Client: A tryptophan in a loop stands out at this site on the DUF7683 domain-containing protein from Gammaproteobacteria. The target sequence is: MIYTVEAFDNGTGFLVFEETLPEGYDETLKKVMGWTADQQGWEGYDLTRSQLEALENILGKSIYDPAYIFQISCSEQN

The starting antibody Fv is: VH: EVQLVESGGGLVQPGGSLRLSCAASGFTISNYIIHWVRQSPGKGLEWVARIDPNEGNTRYADSVKGRFTISADTSKNTAYLQMNSLRAEDTAIYYCSRGMSSNPRFFEYWGQGTLVTVSS VL: DIQMTQSPILLSASVGDRVTITCRASQDIRKKLAWYQQRTNGSPRLLIYSANRLESGVPSRFSGSRSGTDFTLTISSLQPEDEADYYCQQGLNLNATFGAGTKVEIK

A model of the two together, with the target as the first chain:
């Protein structure tokens, strides 16, 4: 499963940039996101500030900006 | 059973105000993004506003910014759209919609709609 | 803004026909596309999300596909109850935009 953090401009609603998470974090993301079921590769969720902070730790960089709304998107490997 | 019931539509003069209600049943609105979407012969389907009732975050279409306010009362399981400074081009059927839980950018459930007519 | 262009505007077909409706996005929207059905005097109903996933309770004669920025809704065997307007909607941006619609009539 590929997980991507998406940043949307709060004013325009347009996707501005995205960051793909490294592999191997499926179980960590289940805990961070509170998922009770496996993701199927079509999903996208709004991120709270605390969820984004957890994802920044996985990415190894800060991407938060109050001008953006952040989501996580799931996509299939292959 | 998931239901959304809109109310509060009617005839109003330009410059007037109207408050729409969206009563939800079969789910707790604080767990979902709630949208207003309108439909008119001239513009078709048009997204109007969204709220995260848990976080209070709101967004508006450019055509309604500064005139419309979306809100939610989680104790009544109800969302609202306060419409001020109404114009003729705001004439439409207004739908309340629940965003899909796994992707709230898609509109999974819709109410029956309430008609707003802005006319002299 | 992302423009969604539907074709045809009007489609007339017989019960049992295979019907195809096209939606073109003005830019790459990945698979972030939904299809809605609206019967006369009815509300929109979600049919397809994420380009090709069927919403629960929607008949299997409905399917969706993607080729680049071109998206297709297909009804494999048109039924009388499928007489409706059909809309596509992009969900790439938070500001959702809809196609102008395709009216499907039964002849």
């Amino acid at each position: 499963m590929i997980y991507t953090v998406e940043a949307f401009d709060n004013g325009t609603g347009f996707l501005v940039f995205e960051e793909t998470l490294p592999e191997g974090y499926d179980e960590t993301l289940k805990k961070v996101m509170g998922w009770t079921a496996d993701q199927q590769g079509w999903e996208g969720y709004d991120l709270t500030r605390s969820q984004l902070e957890a994802l920044e730790n996985i990415l190894g960089k800060s991407i938060y900006d109050p001008a953006y709304i952040f989501q996580i998107s799931c996509s299939e490997q292959n | 059973e998931v239901q959304l019931v809109e109310s509060g539509g009617g005839l109003v003069q330009p410059g007037g105000s109207l408050r729409l209600s969206c009563a939800a049943s079969g789910f707790t609105i604080s767990n979902y993004i709630i949208h207003w979407v309108r439909q008119s012969p001239g513009k078709g389907l048009e997204w109007v506003a969204r709220i995260d009732p848990n976080e209070g975050n709101t967004r508006y279409a450019d055509s309604v910014k500064g005139r419309f306010t979306i809100s939610a009362d989680t104790s009544k399981n109800t969302a609202y759209l306060q419409m001020n400074s109404l114009r003729a081009e705001d004439t439409a059927i207004y739908y309340c919609s629940r965003g899909m839980s796994s992707n709230p950018r898609f509109f999974e459930y819709w109410g029956q709609g309430t008609l707003v007519t802005v006319s002299s | 803004d992302i423009q969604m262009t539907q074709s045809p505007i009007l489609l007339s077909a017989s019960v049992g026909d295979r019907v195809t409706i096209t939606c073109r996005a003005s830019q790459d929207i990945r698979k972030k596309l939904a299809w809605y059905q609206q019967r006369t005097n009815g509300s929109p109903r979600l049919l397809i999300y994420s380009a090709n996933r069927l919403e629960s309770g929607v008949p299997s004669r409905f399917s969706g596909s993607r080729s680049g920025t071109d998206f297709t809704l297909t009804i494999s065997s048109l039924q009388p109850e499928d007489e409706a307007d059909y809309y596509c909607q992009q969900g790439l941006n938070l500001n959702a935009t809809f196609g102008a619609g395709t009216k499907v009539e039964i002849k």

Consultant: All structures and binding effects here are predicted, not measured. That tryptophan is W42. HC and LC mark the antibody's heavy and light chains, each numbered sequentially, and unmarked residues are the target's. Each step mutates the template, the best design so far.

Client: What do HC E55Q and LC N93D do?

Consultant: They are predicted to strengthen binding greatly, and both enter the template. The starting design has no reliable docking arrangement. Now HC Q55, in CDR-H2, rests against T48, while LC D93, in CDR-L3, grazes F8, G13, F14 and L15. A neutral amide may suit this acidic target better than glutamate at HC 55, but the mutations arrive together, so neither can take the credit.

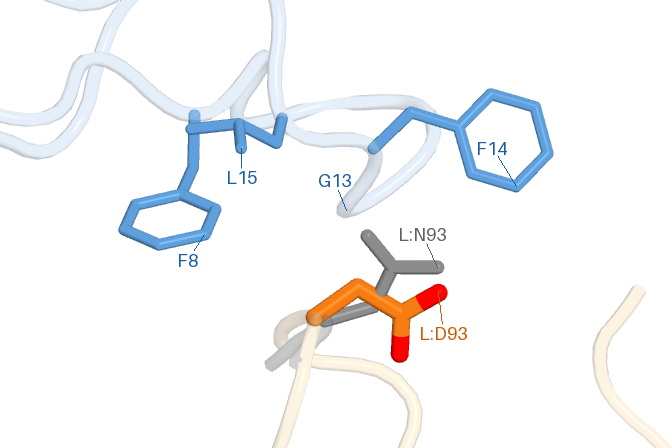
LC N93D beside F8, G13, F14 and L15, with the old side chain gray, the new one orange and target residues blue. Each close-up shows one of several predicted models, with close polar atoms joined by dashes; the text goes by what most predictions agree on, which may be fewer bonds.

Client: How about HC I33V, HC R59S and HC N103L?

Consultant: Predicted binding is reduced, so the template stays. Valine at HC 33, in CDR-H1, only brushes D46, where isoleucine sits against it. HC R59, in CDR-H2, hydrogen-bonds to the backbone of N10 and G11, whereas the short serine bonds only to N10. In CDR-H3, HC L103 meets W42 but lacks the asparagine's backbone bond to G44, and HC M100 loses W42. Any of these losses could matter.

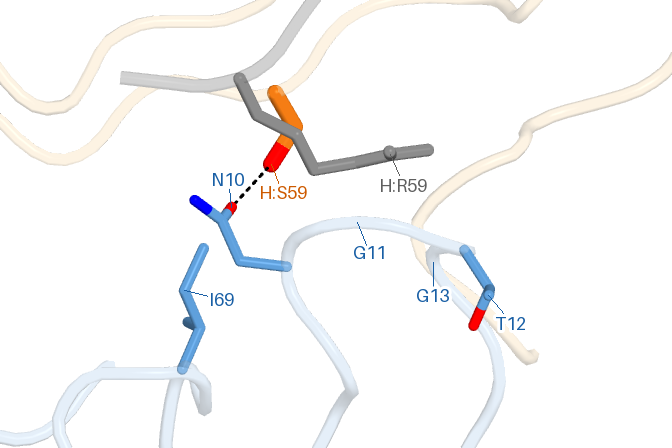
HC R59S with N10, G11, T12, G13 and I69.

Client: And LC Y49F with LC R53F?

Consultant: The calculation disfavors the pair. Framework position LC 49 and CDR-L2 position LC 53 lie against W42 both before and after. Elsewhere, HC R59 gains I69 and LC N95 gains G13, while HC R105 loses F8. The contacts give no clear cause, though the hydroxyl and guanidinium groups may suit a partly exposed surface better than bare rings.

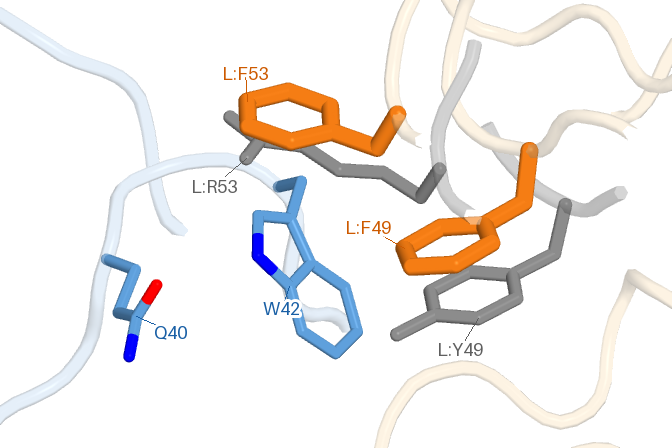
LC R53F and LC Y49F with Q40 and W42.

Client: What happens with LC L94Q and LC N95L in CDR-L3?

Consultant: These are predicted to be harmful. LC L94 nestles against F8, G13 and I69, and its backbone bonds to that of G13. Glutamine keeps most of this and adds a hydrogen bond to Q71, but lets go of I69. Leucine at LC 95 trades a hydrogen bond to the T12 backbone for contact with G13 and F14, and HC M100 loses W42. The new contacts apparently fail to repay the old.

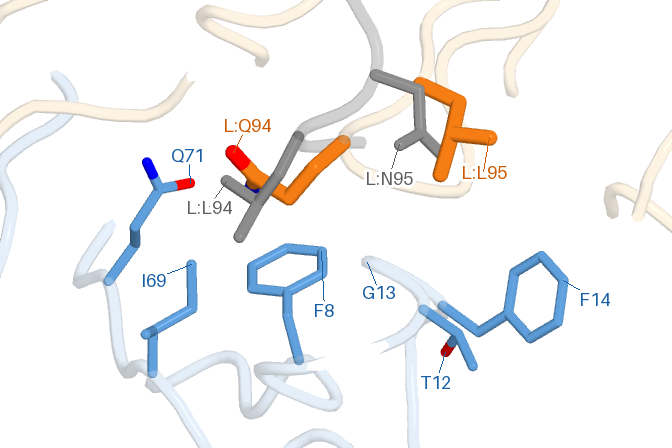
LC L94Q and LC N95L with F8, T12, G13, F14, I69 and Q71.

Client: What about HC T58S with LC L94Y?

Consultant: Predicted binding is sharply reduced, and the antibody has no dependable placement. In the template, HC T58 in CDR-H2 bonds to N10 through its backbone, which serine could also do in principle. A bulky tyrosine may not fit leucine's space by F8 and I69, but that is an inference.

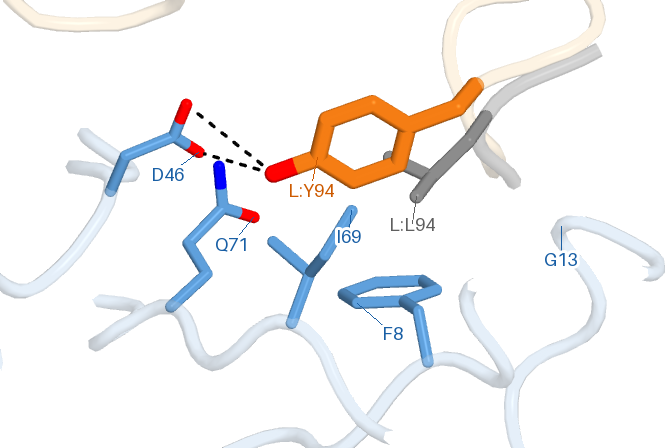
LC L94Y with F8, G13, D46, I69 and Q71.

Client: How do HC S102H and LC L94I fare?

Consultant: They are strongly disfavored by the calculation. HC S102, in CDR-H3, fits against W42, E43 and Y45 and shares a backbone bond with G44. Histidine keeps all but W42, which HC M100 also loses. Isoleucine at LC 94 retains leucine's neighbors but drops the backbone bond to G13, perhaps because branching near the backbone shifts the loop. New contacts from HC R105 to S73, LC S50 to W42 and LC N95 to G13 do not compensate.

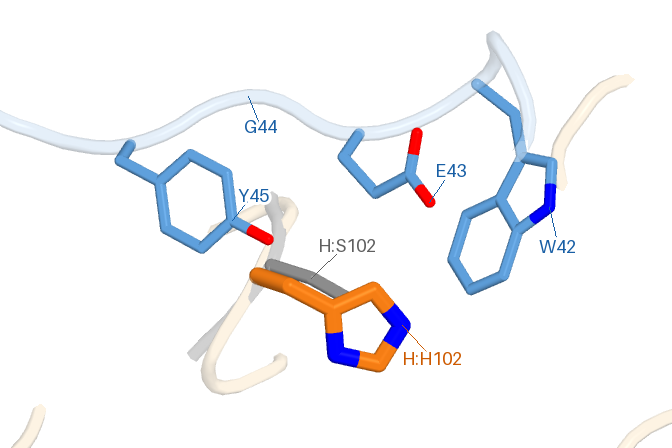
HC S102H with W42, E43, G44 and Y45.

Client: And HC N103V with LC L92P?

Consultant: This step is predicted to weaken binding. Valine at HC 103 keeps the G44 bond and adds contact with W42, and proline at LC 92, in CDR-L3, skims F8 just as leucine does. The losses lie elsewhere: HC I33 leaves D46, HC M100 leaves W42 and HC R105 leaves F8. That suggests a small shift across the interface.

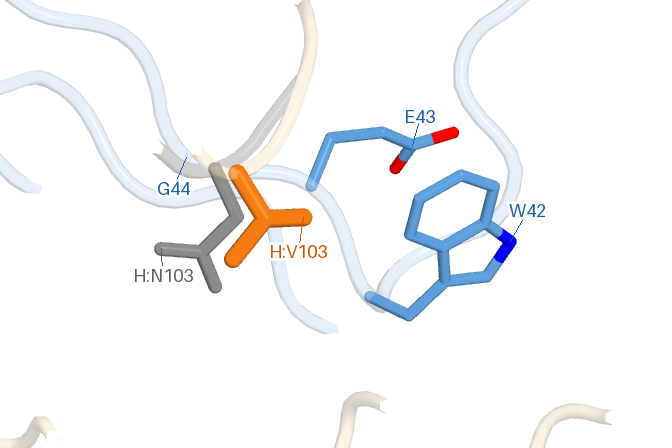
HC N103V with W42, E43 and G44.

Client: What is the effect of LC R30H and LC Y49H?

Consultant: The calculation disfavors them. LC R30, in CDR-L1, forms salt bridges with E6 and E18. Histidine, shorter and mostly neutral, makes no lasting contact there, which plausibly explains the result. Histidine at LC 49 still meets W42. HC R59 gains I69 and a bond to the T12 backbone, while HC R105 loses F8.

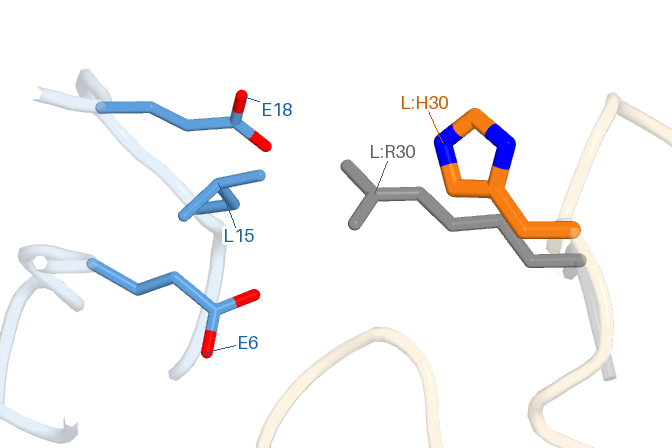
LC R30H with E6, L15 and E18.

Client: What about HC Q55D with LC L94R?

Consultant: Together they are predicted to be harmful. Arginine at LC 94 keeps leucine's contacts and adds a salt bridge to D46. However, aspartate at HC 55 leaves T48 and brings back a negative charge. HC I33 also loses D46, HC R59 its bond to the N10 backbone, and HC R105 its contact with F8. An extra salt bridge may be worth little when its surroundings loosen.

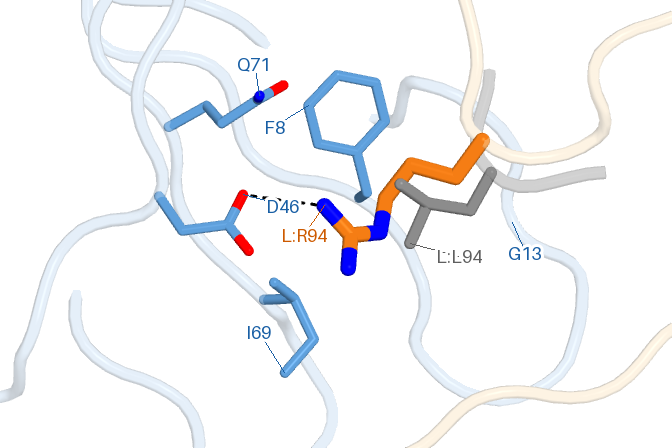
LC L94R with F8, G13, D46, I69 and Q71.

Client: How about HC F106Y, LC K32H and LC L92M?

Consultant: Predicted binding is much improved, and all three join the template. HC 106 in CDR-H3 and LC 32 in CDR-L1 have no persistent target contact before or after. Methionine at LC 92 lightly touches L15 as well as F8. HC R59 gains I69 and HC R105 loses F8, but that also happens in disfavored steps. The contacts do not explain so large a gain, though better support for the loops is possible.

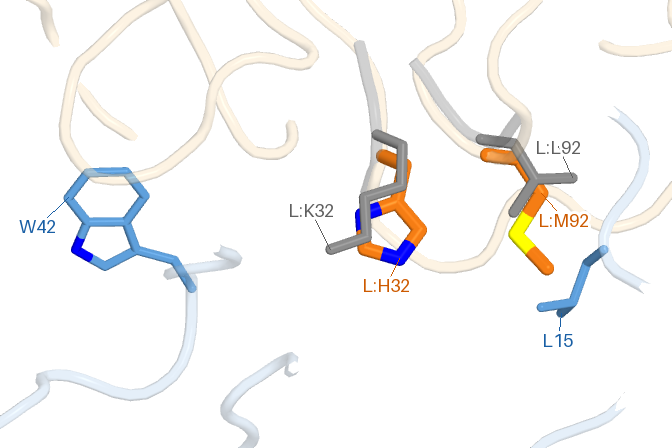
LC L92M and LC K32H with L15 and W42.

Client: And HC R50Y, HC R105Y and LC L94Y?

Consultant: They are predicted to weaken binding severely, leaving no trustworthy complex. In the template, HC R50 in CDR-H2 forms a salt bridge with D46, while HC R105 in CDR-H3 forms one with E6 and hydrogen-bonds to Q71. Tyrosine cannot supply either positive charge. Both designs with LC Y94 lose their placement, although neither isolates it.

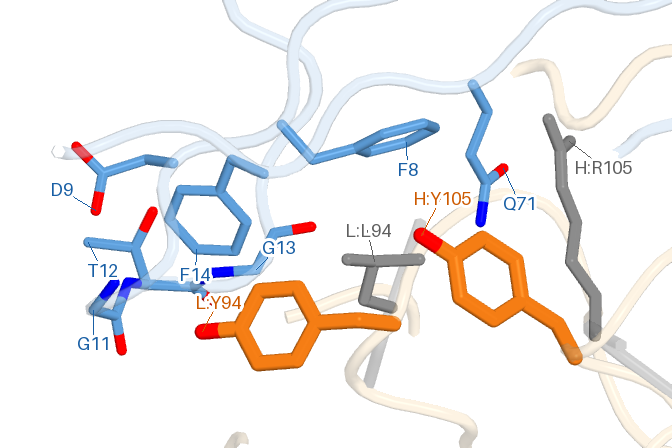
LC L94Y and HC R105Y, laid onto the template's pose, with F8, D9, G11, T12, G13, F14 and Q71.

Client: What do HC I33R and LC L94P do?

Consultant: The calculation strongly disfavors them, and the docking becomes uncertain. Proline lacks a backbone NH and constrains the loop, so it could disrupt the bond between LC 94 and G13. Arginine at HC 33 might seem to suit D46, but HC R50 already pairs with that residue, so it may add only crowding and repulsion.

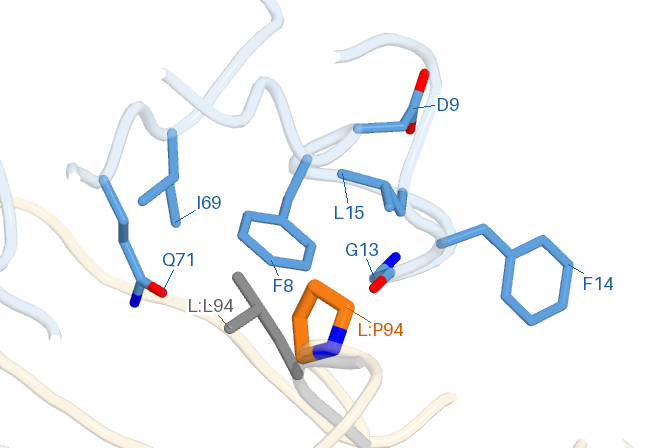
LC L94P, laid onto the template's pose, with F8, D9, G13, F14, L15, I69 and Q71.

Client: What about HC R50K, HC R59Y and LC S50R?

Consultant: This set is predicted to be very harmful, with no reliable arrangement emerging. Lysine keeps the charge at HC 50 but has less reach toward D46. Tyrosine probably cannot reproduce how HC R59 bonds to the N10 and G11 backbone while lying along G13 and I69. Arginine adds bulk in CDR-L2, where LC S50 only grazes W42. Their separate effects are unknown.

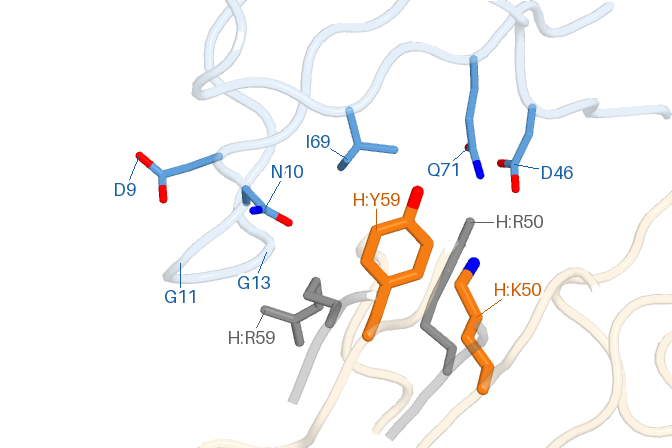
HC R59Y and HC R50K with D9, N10, G11, G13, D46, I69 and Q71.

Client: And HC R50N with HC M100V?

Consultant: Predicted binding is reduced. The salt bridge from HC 50 to D46 disappears, as does the contact from HC 100 to W42, probably because both replacements are too short. HC I33 also loses D46, HC Q55 loses T48 and HC T58 loses its bond to N10, suggesting that this side of the heavy chain loosens.

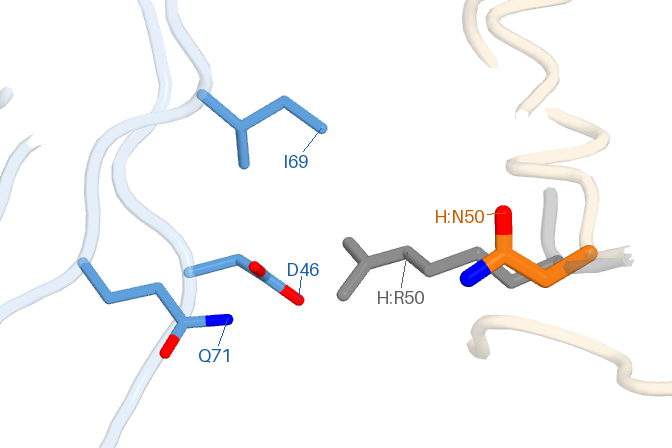
HC R50N with D46, I69 and Q71.

Client: How do HC F107L and LC N52T fare?

Consultant: They are predicted to be helpful, and both enter the template. Neither HC 107 in CDR-H3 nor LC 52 in CDR-L2 holds a contact with the target, before or after. HC N103 now sits against G44, so an indirect adjustment of CDR-H3 may contribute.

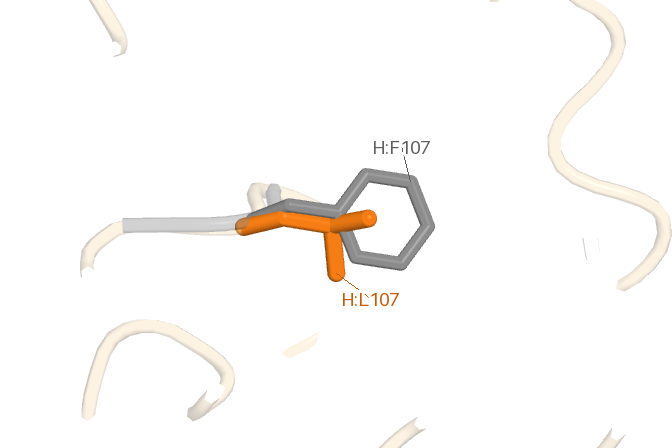
HC F107L, with no target residue close enough to be drawn.

Client: Which design comes out best overall?

Consultant: This latest template, with a confidently modelled interface and predicted binding far stronger than at the start. It carries HC E55Q, F106Y and F107L, and LC K32H, N52T, L92M and N93D. Its sequence is: VH: EVQLVESGGGLVQPGGSLRLSCAASGFTISNYIIHWVRQSPGKGLEWVARIDPNQGNTRYADSVKGRFTISADTSKNTAYLQMNSLRAEDTAIYYCSRGMSSNPRYLEYWGQGTLVTVSS VL: DIQMTQSPILLSASVGDRVTITCRASQDIRKHLAWYQQRTNGSPRLLIYSATRLESGVPSRFSGSRSGTDFTLTISSLQPEDEADYYCQQGMDLNATFGAGTKVEIK

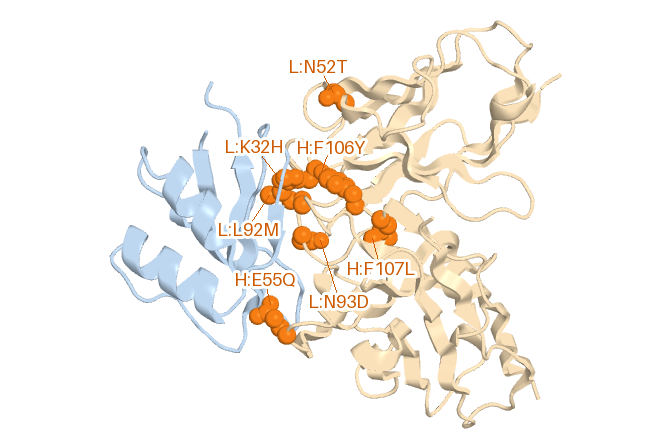
The final complex, with the target pale blue, the antibody pale orange and side chains that differ from the start as orange spheres.

Client: So what does this target want from a binder?

Consultant: The predictions favor arginines facing its acidic residues: HC R50 at D46, HC R105 at E6 and LC R30 at E18. They favor surrounding W42 with HC M100, HC S102, HC N103, LC Y49 and LC R53, with small or polar side chains at HC 102 and 103, whose backbones bond to G44.

At the loop from N10 to G13, they favor the hydrogen bonds of HC T58, HC R59 and LC N95, plus leucine at LC 94, which combines hydrophobic contact at F8 and I69 with a backbone bond to G13. Neutral glutamine at HC 55 appears to suit T48.

The patterns to avoid are replacing the interface arginines, putting tyrosine, proline or isoleucine at LC 94, and accepting a new contact at the expense of established ones. Positions just outside the interface deserve attention too. Since every step combines mutations, each single-position preference remains an inference.